# Shaping a minibinder against 50S ribosomal protein L5

The surface of 50S ribosomal protein L5 that this binder covers has three parts: a central loop where a valine adjoins two aspartates, a hairpin tipped with leucine, and a group of helices mixing hydrophobic and charged side chains.

Target sequence: MSLHGGTWRVHSSAVDDIELITEALTWLAGEDSVIDVKSGKSALGAPQMTLVARLSRKDALKSLGRISIGSLGRLLEEGLDARIDDEKVLHLRISISELVRGNARLCENDGDPVVKGRFKLEAYPGDDVVALATNLICELRG

Starting minibinder, 92 residues: GSRERTVQLAPGVELRLRSELPDAEERHYVVYAEFYLPVEDDGRERTRRAGFAIERLGDETRMSPSHFADESDPVVRRAREEAIAFFREVVR

The two are predicted to dock like this:
Amino acid sequence: MSLHGGTWRVHSSAVDDIELITEALTWLAGEDSVIDVKSGKSALGAPQMTLVARLSRKDALKSLGRISIGSLGRLLEEGLDARIDDEKVLHLRISISELVRGNARLCENDGDPVVKGRFKLEAYPGDDVVALATNLICELRG
Amino acid sequence: GSRERTVQLAPGVELRLRSELPDAEERHYVVYAEFYLPVEDDGRERTRRAGFAIERLGDETRMSPSHFADESDPVVRRAREEAIAFFREVVR
Repeated sequence: MSLHGGTWRVHSSAVDDIELITEALTWLAGEDSVIDVKSGKSALGAPQMTLVARLSRKDALKSLGRISIGSLGRLLEEGLDARIDDEKVLHLRISISELVRGNARLCENDGDPVVKGRFKLEAYPGDDVVALATNLICELRG
Repeated sequence: GSRERTVQLAPGVELRLRSELPDAEERHYVVYAEFYLPVEDDGRERTRRAGFAIERLGDETRMSPSHFADESDPVVRRAREEAIAFFREVVR
């Protein structure tokens, strides 16, 4: 089972450390990844930015492999059903604070700042998408 | 116009405060508070920028911490207090 590709996304404001976050995102996504910056505004109109790393199939697999073994184990223990949507996209949340320290760890708290991952699963009609994703995570953990 | 102020939060930690008025007629005000802290335990001597944004549009006000503004740190709490005080001066 494989991926069609994926993205890592970070929402950022004028007071966030864009340079450090960009460095961390590049490490997570791969040195050859392209980081797109999209400008926008908050609900009240202040400037915001969204940083997006877009990953090919090969780079998406490598990037998921950078997730810590403990976090991959936690995904398997909790099950992947709740993290996969109707469009066969696996959703992941990586702690920004740990990522800037070189650790790709799942973030479990909604209030903590995160890098959001979206990874489109390669599945055909009739496939058990959750089982396919589970096997992928098992292989990445080793 | 914009206003600026600096405050020493601690030895070597300078808070920079600035205001912007994107639309004074609509009472649209923005205050940014920014300071630098070390990156903990990464084996390199790097800093991370932390801060707060305070936005007002009409009667609605919102304060947002940056990714690294951990309020368990008393330096961050002092920065928060200074940002609020500066905002109140700007909007008077």

At the central loop, binder Y32 and A53 rest on target V15, while binder R49 and H67 form hydrogen bonds with target D16. Binder E55 meets the hairpin at target S42. Along the helices, binder R44 and R46 pair with target E23, and binder D41 with target R101.

Each variant is made from the best design so far, the baseline, and compared with it. Mutations always refer to the binder. All structures and binding effects here are computed, and only experiments could confirm them.

## A33H and R46V

Q: What's the binding verdict on A33H with R46V?

A: Unfavorable: much weaker predicted binding. Binder R46 forms a salt bridge with target E23 and a hydrogen bond to the backbone of target V100, and a valine side chain can do neither. Histidine also adds bulk near target V15. Either could be responsible, since the variant has no reliable modelled placement.

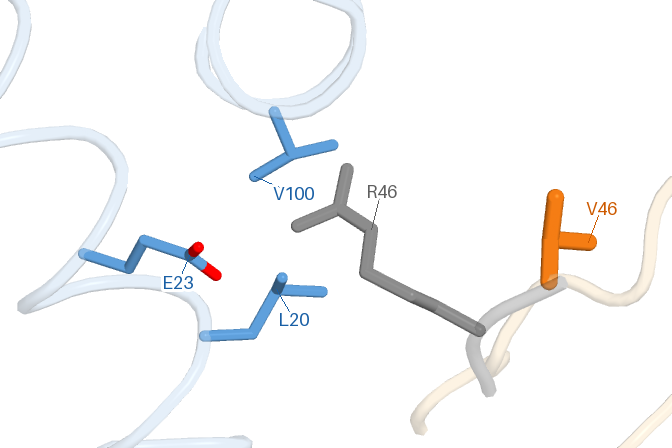
R46V beside target L20, E23 and V100, with the old side chain gray, the new one orange and target residues blue. In every panel, a dashed line is a polar contact in that particular model; the text goes by what most predictions agree on, which may be fewer bonds.

## A50L and E55R

Q: Would A50L with E55R compromise the binder's hold on the target?

A: Yes, severely, according to the prediction. Binder E55 lies against target L44 and A46, hydrogen-bonding to target S42 and the A46 backbone. Arginine, longer and oppositely charged, probably cannot substitute, while leucine may crowd target V15, which binder A50 only grazes. No dependable complex emerges to show which matters.

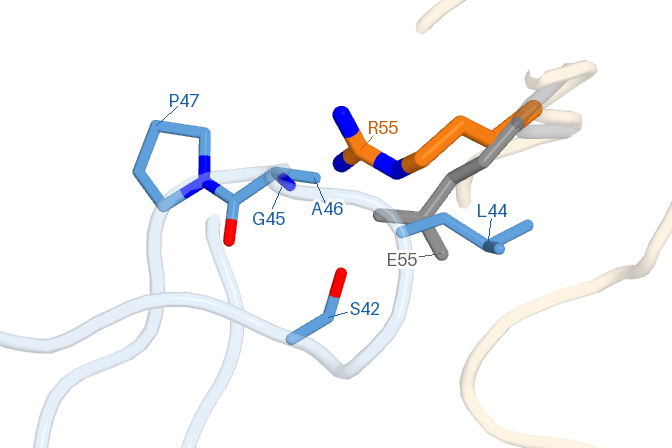
E55R with target S42, L44, G45, A46 and P47.

## A53Y and H67V

Q: Do A53Y and H67V favor binding or disfavor it?

A: They are predicted to disfavor it. Binder A53 rests on target V15, where tyrosine may be too large. Binder H67 hydrogen-bonds to the backbone of target H11 and nestles among target D16, I21, I96 and P113, a space valine would fill less fully. The new contacts are uncertain, and the starting design remains the baseline.

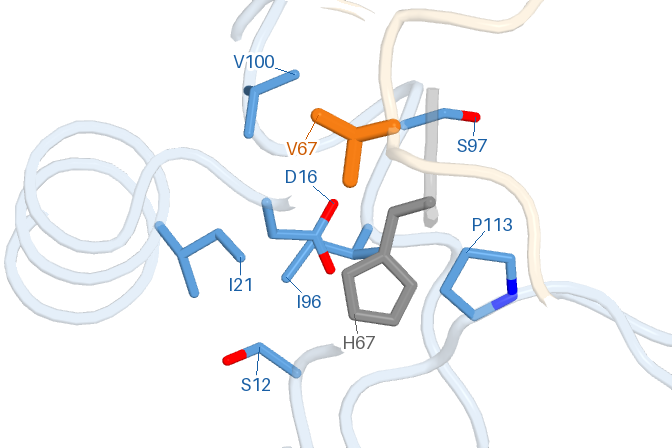
H67V among target D16, I21, I96 and P113.

## D41V and A53L

Q: How would you describe the impact of D41V and A53L on binding?

A: Strongly positive in the prediction, and this variant becomes the baseline. Binder L53 keeps alanine's contact with target V15 and also reaches target A46, spanning the central loop and the hairpin. Binder V41 gives up the salt bridge to target R101 and only brushes target V100. Hydrogen bonds from binder E40 and R46 to that same helix also disappear. The added hydrophobic packing plausibly outweighs these losses, though neither mutation is tested alone.

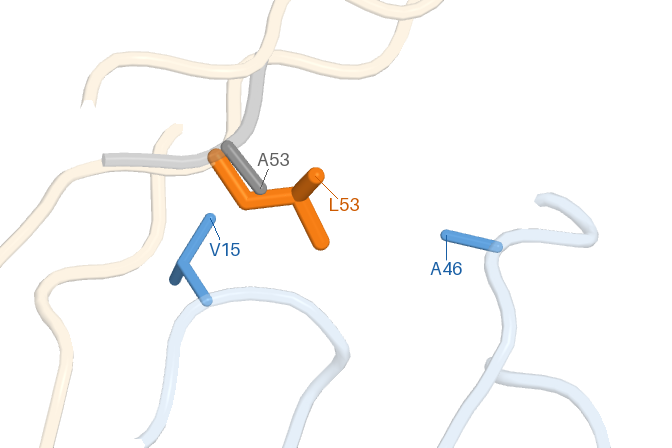
A53L with target V15 and A46.

## T47Y and R49H

Q: How would you characterize the impact of T47Y and R49H on the bound state?

A: It is predicted to be greatly destabilized, with no clear bound arrangement. Binder R49 hydrogen-bonds to the backbone of target D16 and, through its own backbone, to target D17. Histidine may be too short to reach D16. Tyrosine also puts a large ring where binder T47 skims target D17 and L20.

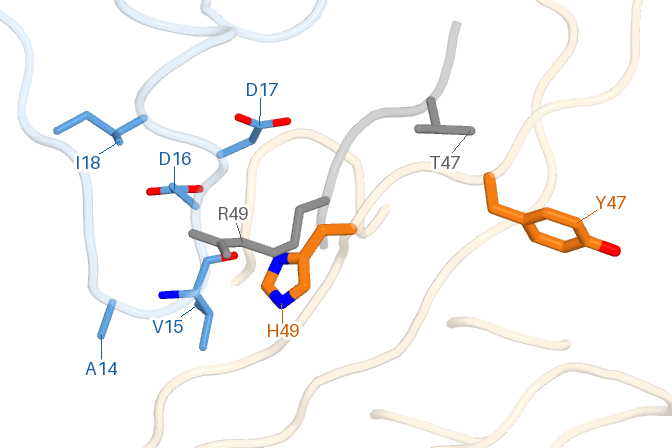
R49H and T47Y beside target A14 through I18.

## Y36P and F68L

Q: What's the binding verdict on Y36P with F68L?

A: Indifferent: no real predicted change, so the baseline stays. Binder position 36 makes no lasting target contact either way. Binder F68 touches target D17, L20, I21, I96 and V100, whereas leucine keeps only L20. Binder R48 may compensate, leaving the positive target R101 to contact target L20 and form salt bridges with target D17 and E23.

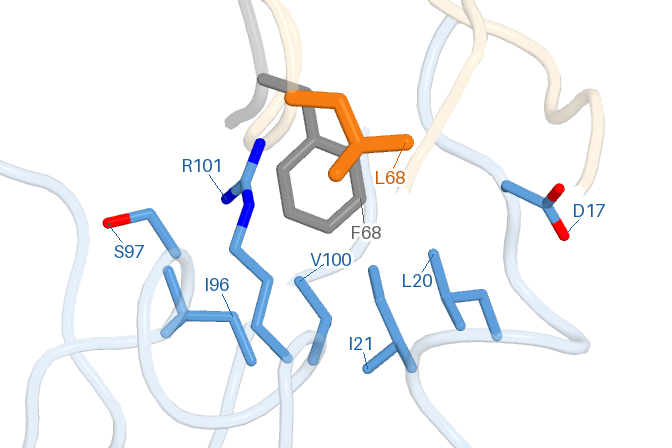
F68L among target D17, L20, I21, I96 and V100.

## F52W and E55F

Q: Would F52W with E55F loosen the binder's hold?

A: Yes, the computed hold is far weaker, and the binder cannot be placed with confidence. A phenylalanine side chain cannot reproduce the hydrogen bonds of binder E55 to target S42 and A46, which is a plausible cause. Tryptophan may contribute too, although binder F52 has only a glancing contact with target V15.

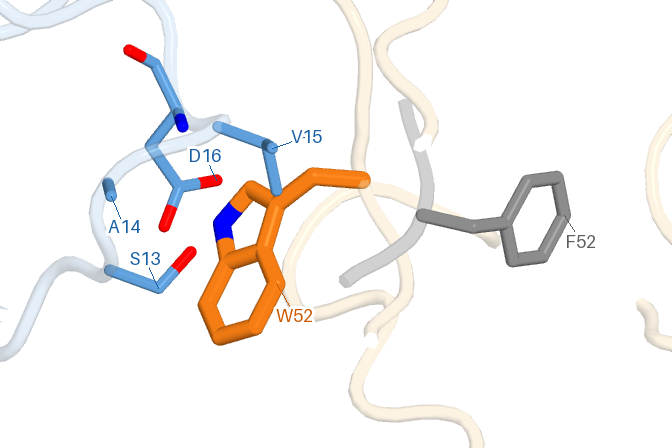
F52W near target S13, A14, V15 and D16.

## A50V and S66E

Q: Do A50V and S66E favor binding or disfavor it?

A: They strongly disfavor it in the model, which yields no trustworthy complex. Binder S66 sits against target V15 and D16, so glutamate would bring both bulk and negative charge next to an aspartate. Branched valine at binder position 50 might also crowd target V15.

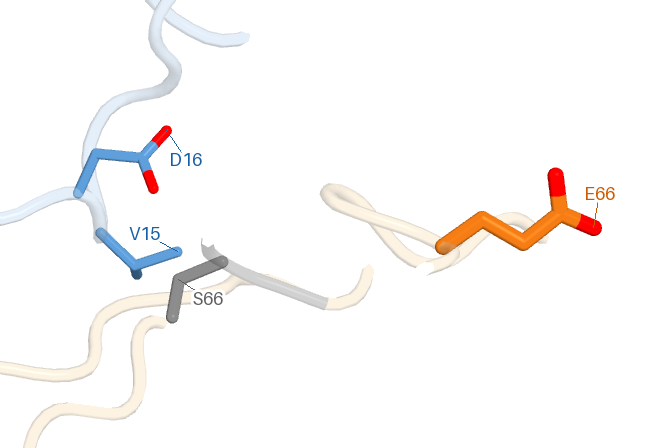
S66E beside target V15 and D16.

## E40T and E55R

Q: How would you describe the impact of E40T and E55R on binding?

A: Very negative, by prediction. Binder E40 only grazes target R101, whereas binder E55 is hydrogen-bonded to the hairpin. The new contacts are unresolved, but E55R now fares badly with two different partners, which points toward losing the glutamate as the cause.

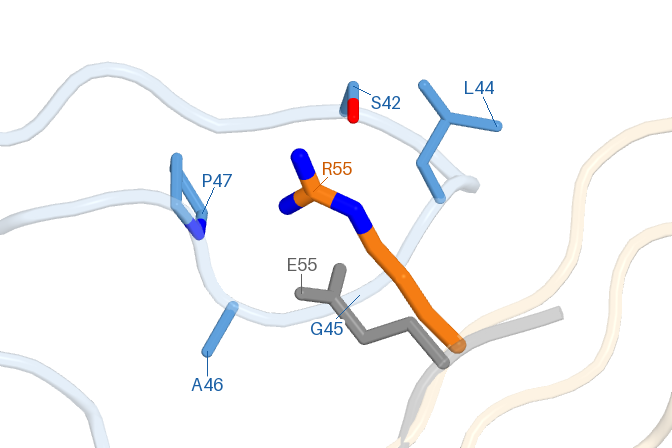
E55R at the target hairpin, showing S42 and L44 through P47.

## R49H and L57I

Q: What do R49H and L57I do to the bound state?

A: They are expected to destabilize it greatly, and no convincing fit appears. L57I is a conservative change at a marginal contact with target L44. R49H again disturbs a residue bonded to target D16 and D17, making it the likelier culprit.

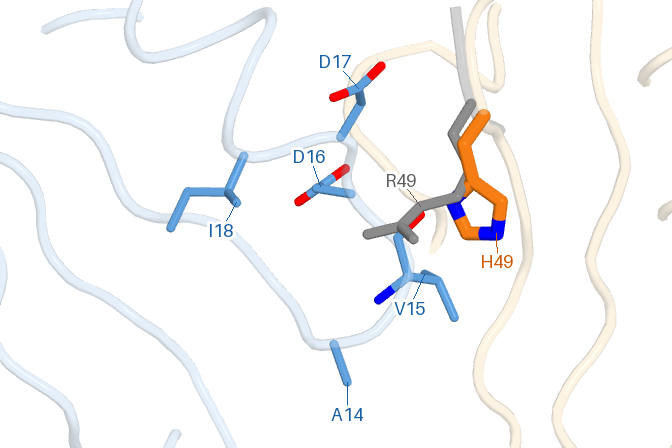
R49H alongside target V15, D16 and D17.

## L57A and E60T

Q: What's the binding verdict on L57A with E60T?

A: Indifferent: predicted binding is about the same, and neither mutation is kept. Binder A57 brushes target L44 as leucine does, and binder T60 leans on L44 as glutamate does. This edge of the interface seems to tolerate shorter side chains.

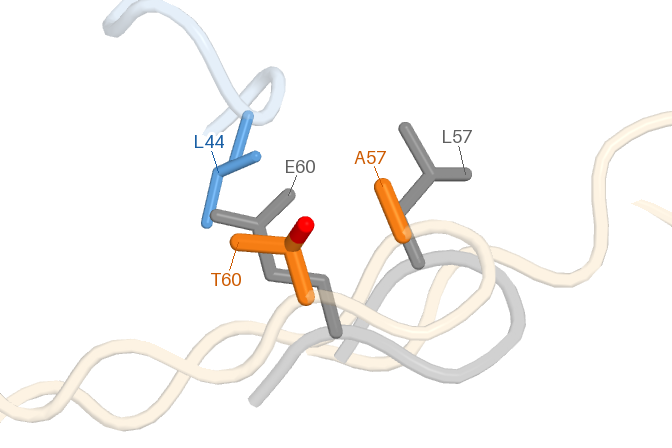
E60T and L57A around target L44.

## R48K and S66H

Q: Would R48K with S66H compromise the hold on the target?

A: Yes, the modelled hold weakens sharply, leaving the geometry uncertain. Binder R48 lies near the like-charged target R101, and lysine preserves that charge. Histidine is the larger departure, placing a ring where the small binder S66 fits against target V15 and D16.

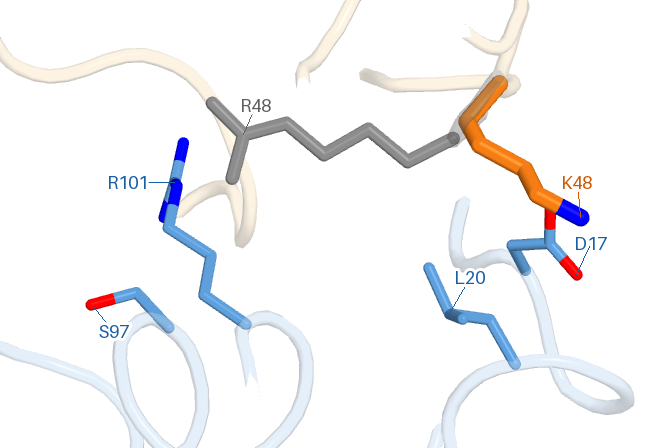
R48K with target D17, L20, S97 and R101.

## V30L and R49K

Q: Do V30L and R49K favor binding or disfavor it?

A: They are predicted to favor it, and both join the baseline. Binder V30 has no persistent target contact, but the longer leucine reaches target A46. Binder K49 preserves arginine's hydrogen bonds to target D16 and D17 and adds contact with target V15. Lysine appears to supply the flexible reach that histidine lacks, though the gain could come from either mutation.

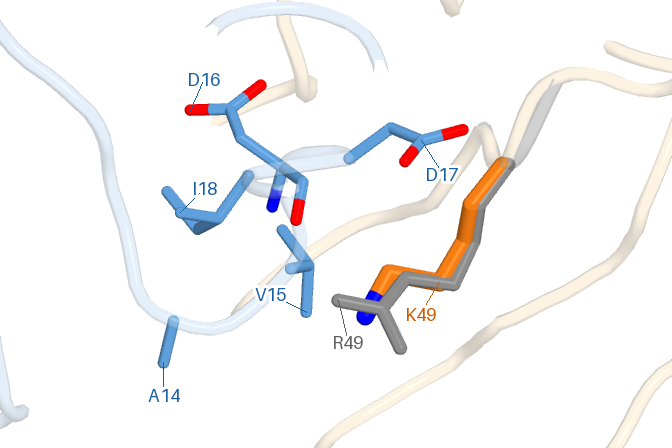
R49K beside target A14 through I18.

## R48K and S66H alongside binder L30 and K49

Q: How would you describe the impact of R48K and S66H on this baseline?

A: Strongly negative for predicted binding. Binder K48 settles more closely on target D17 and L20, but binder H66 only skims target D16 and P113. Binder K49 and H67 lose their hydrogen bonds to target D16, and binder L53 loses target V15. New contacts with target A14, R101 and P113 apparently cannot compensate. The pattern suggests that histidine pries the binder away from the central loop.

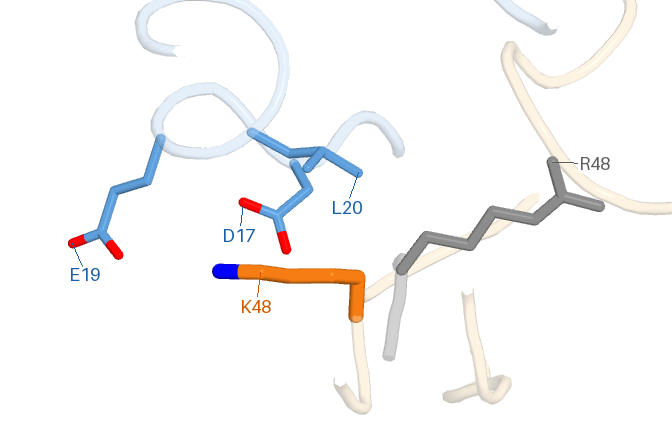
R48K near target D17, E19 and L20.

## S64T and H67V

Q: How would you characterize the impact of S64T and H67V on the bound state?

A: Its computed stability is essentially unaltered, so the baseline stands. Binder T64 gains a faint contact with target V15. Binder V67 loses the hydrogen bond to target H11 and some packing, but touches target I96 and S97 and keeps its backbone bond to target D16. Histidine thus seems dispensable, casting suspicion on A53Y in the earlier pairing.

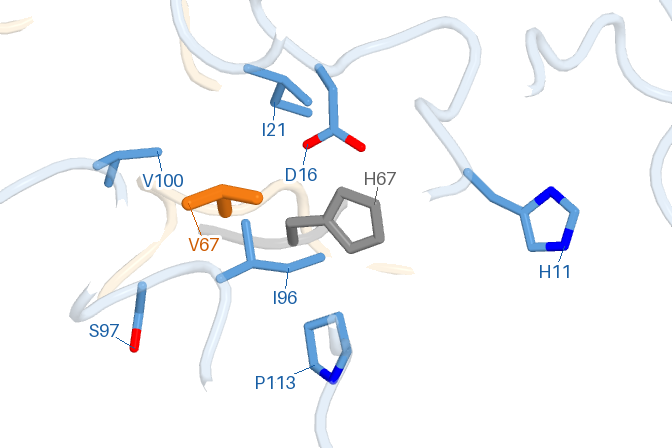
H67V with target H11, D16, I96 and S97.

## A33V and F52V

Q: What's the binding verdict on A33V with F52V?

A: Unfavorable: weaker predicted binding, so neither is kept. Both positions touch target V15 only lightly, before and after, so their own contacts do not explain the result. Neighboring binder E34 does lose contact with V15, perhaps through a small shift in the sheet.

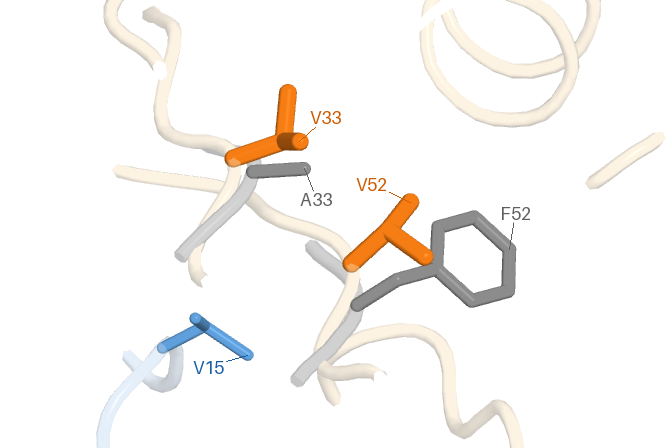
A33V and F52V near target V15.

## D42R and F68L

Q: Would D42R with F68L compromise the binder's hold?

A: Unlikely; the hold is predicted to tighten, and both are carried forward. Binder D42 hardly reaches target R101, whereas arginine lies against target W27 and G102, and binder V39 gains contact with R101. Binder L68 retains target V100 and adds S97, giving up D17, L20 and I96. Arginine suits an aromatic neighbor, and F68L is neutral alongside Y36P, so D42R may contribute more, though no variant isolates it.

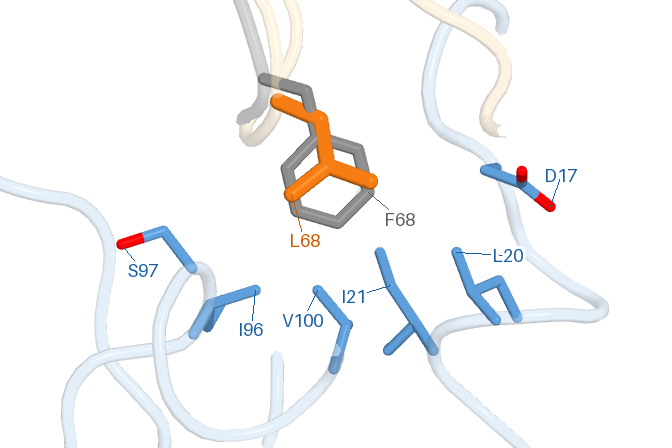
F68L with target D17, L20, I96, S97 and V100.

## The resulting design

The best design overall carries V30L, D41V, D42R, R49K, A53L and F68L, and its predicted binding is far better than that of the start.

Final sequence: GSRERTVQLAPGVELRLRSELPDAEERHYLVYAEFYLPVEVRGRERTRKAGFLIERLGDETRMSPSHLADESDPVVRRAREEAIAFFREVVR

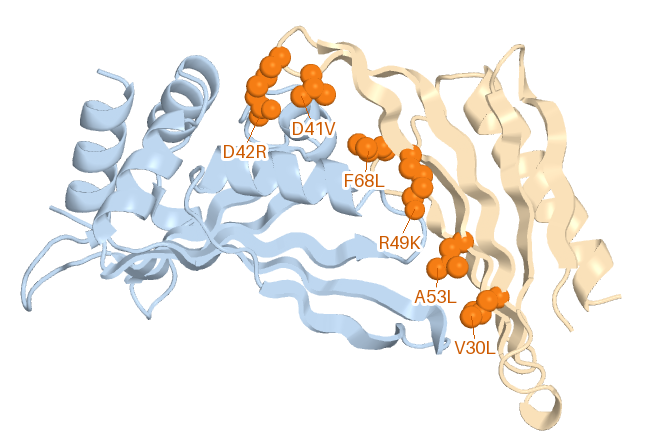
The whole final complex, with the target pale blue, the binder pale orange and side chains that differ from the start as orange spheres.

## What this target wants from a binder

Because the mutations come in pairs, preferences at single positions are inferences. The predictions favor hydrophobic cover over target V15 and A46, with leucines at binder positions 30 and 53 joining binder Y32. Around that patch they favor polar anchors: glutamate at binder 55 for the hairpin, and a long, flexible hydrogen-bond donor, lysine or arginine, at binder 49 for the backbone of target D16. Along the helices, the preferred design keeps binder R46 paired with target E23 and lays binder R42 against target W27.

Binder positions 57, 60, 67 and 68 appear to accept smaller side chains, and the salt bridge from binder 41 is expendable. Space near the central loop looks tighter, favoring serine at binder 66 and, more tentatively, alanine at binder 33 and 50. The predictions argue against arginine or phenylalanine at binder 55, histidine at 49, probably tyrosine at 53, and bulky or acidic side chains at 66, right beside target V15 and D16.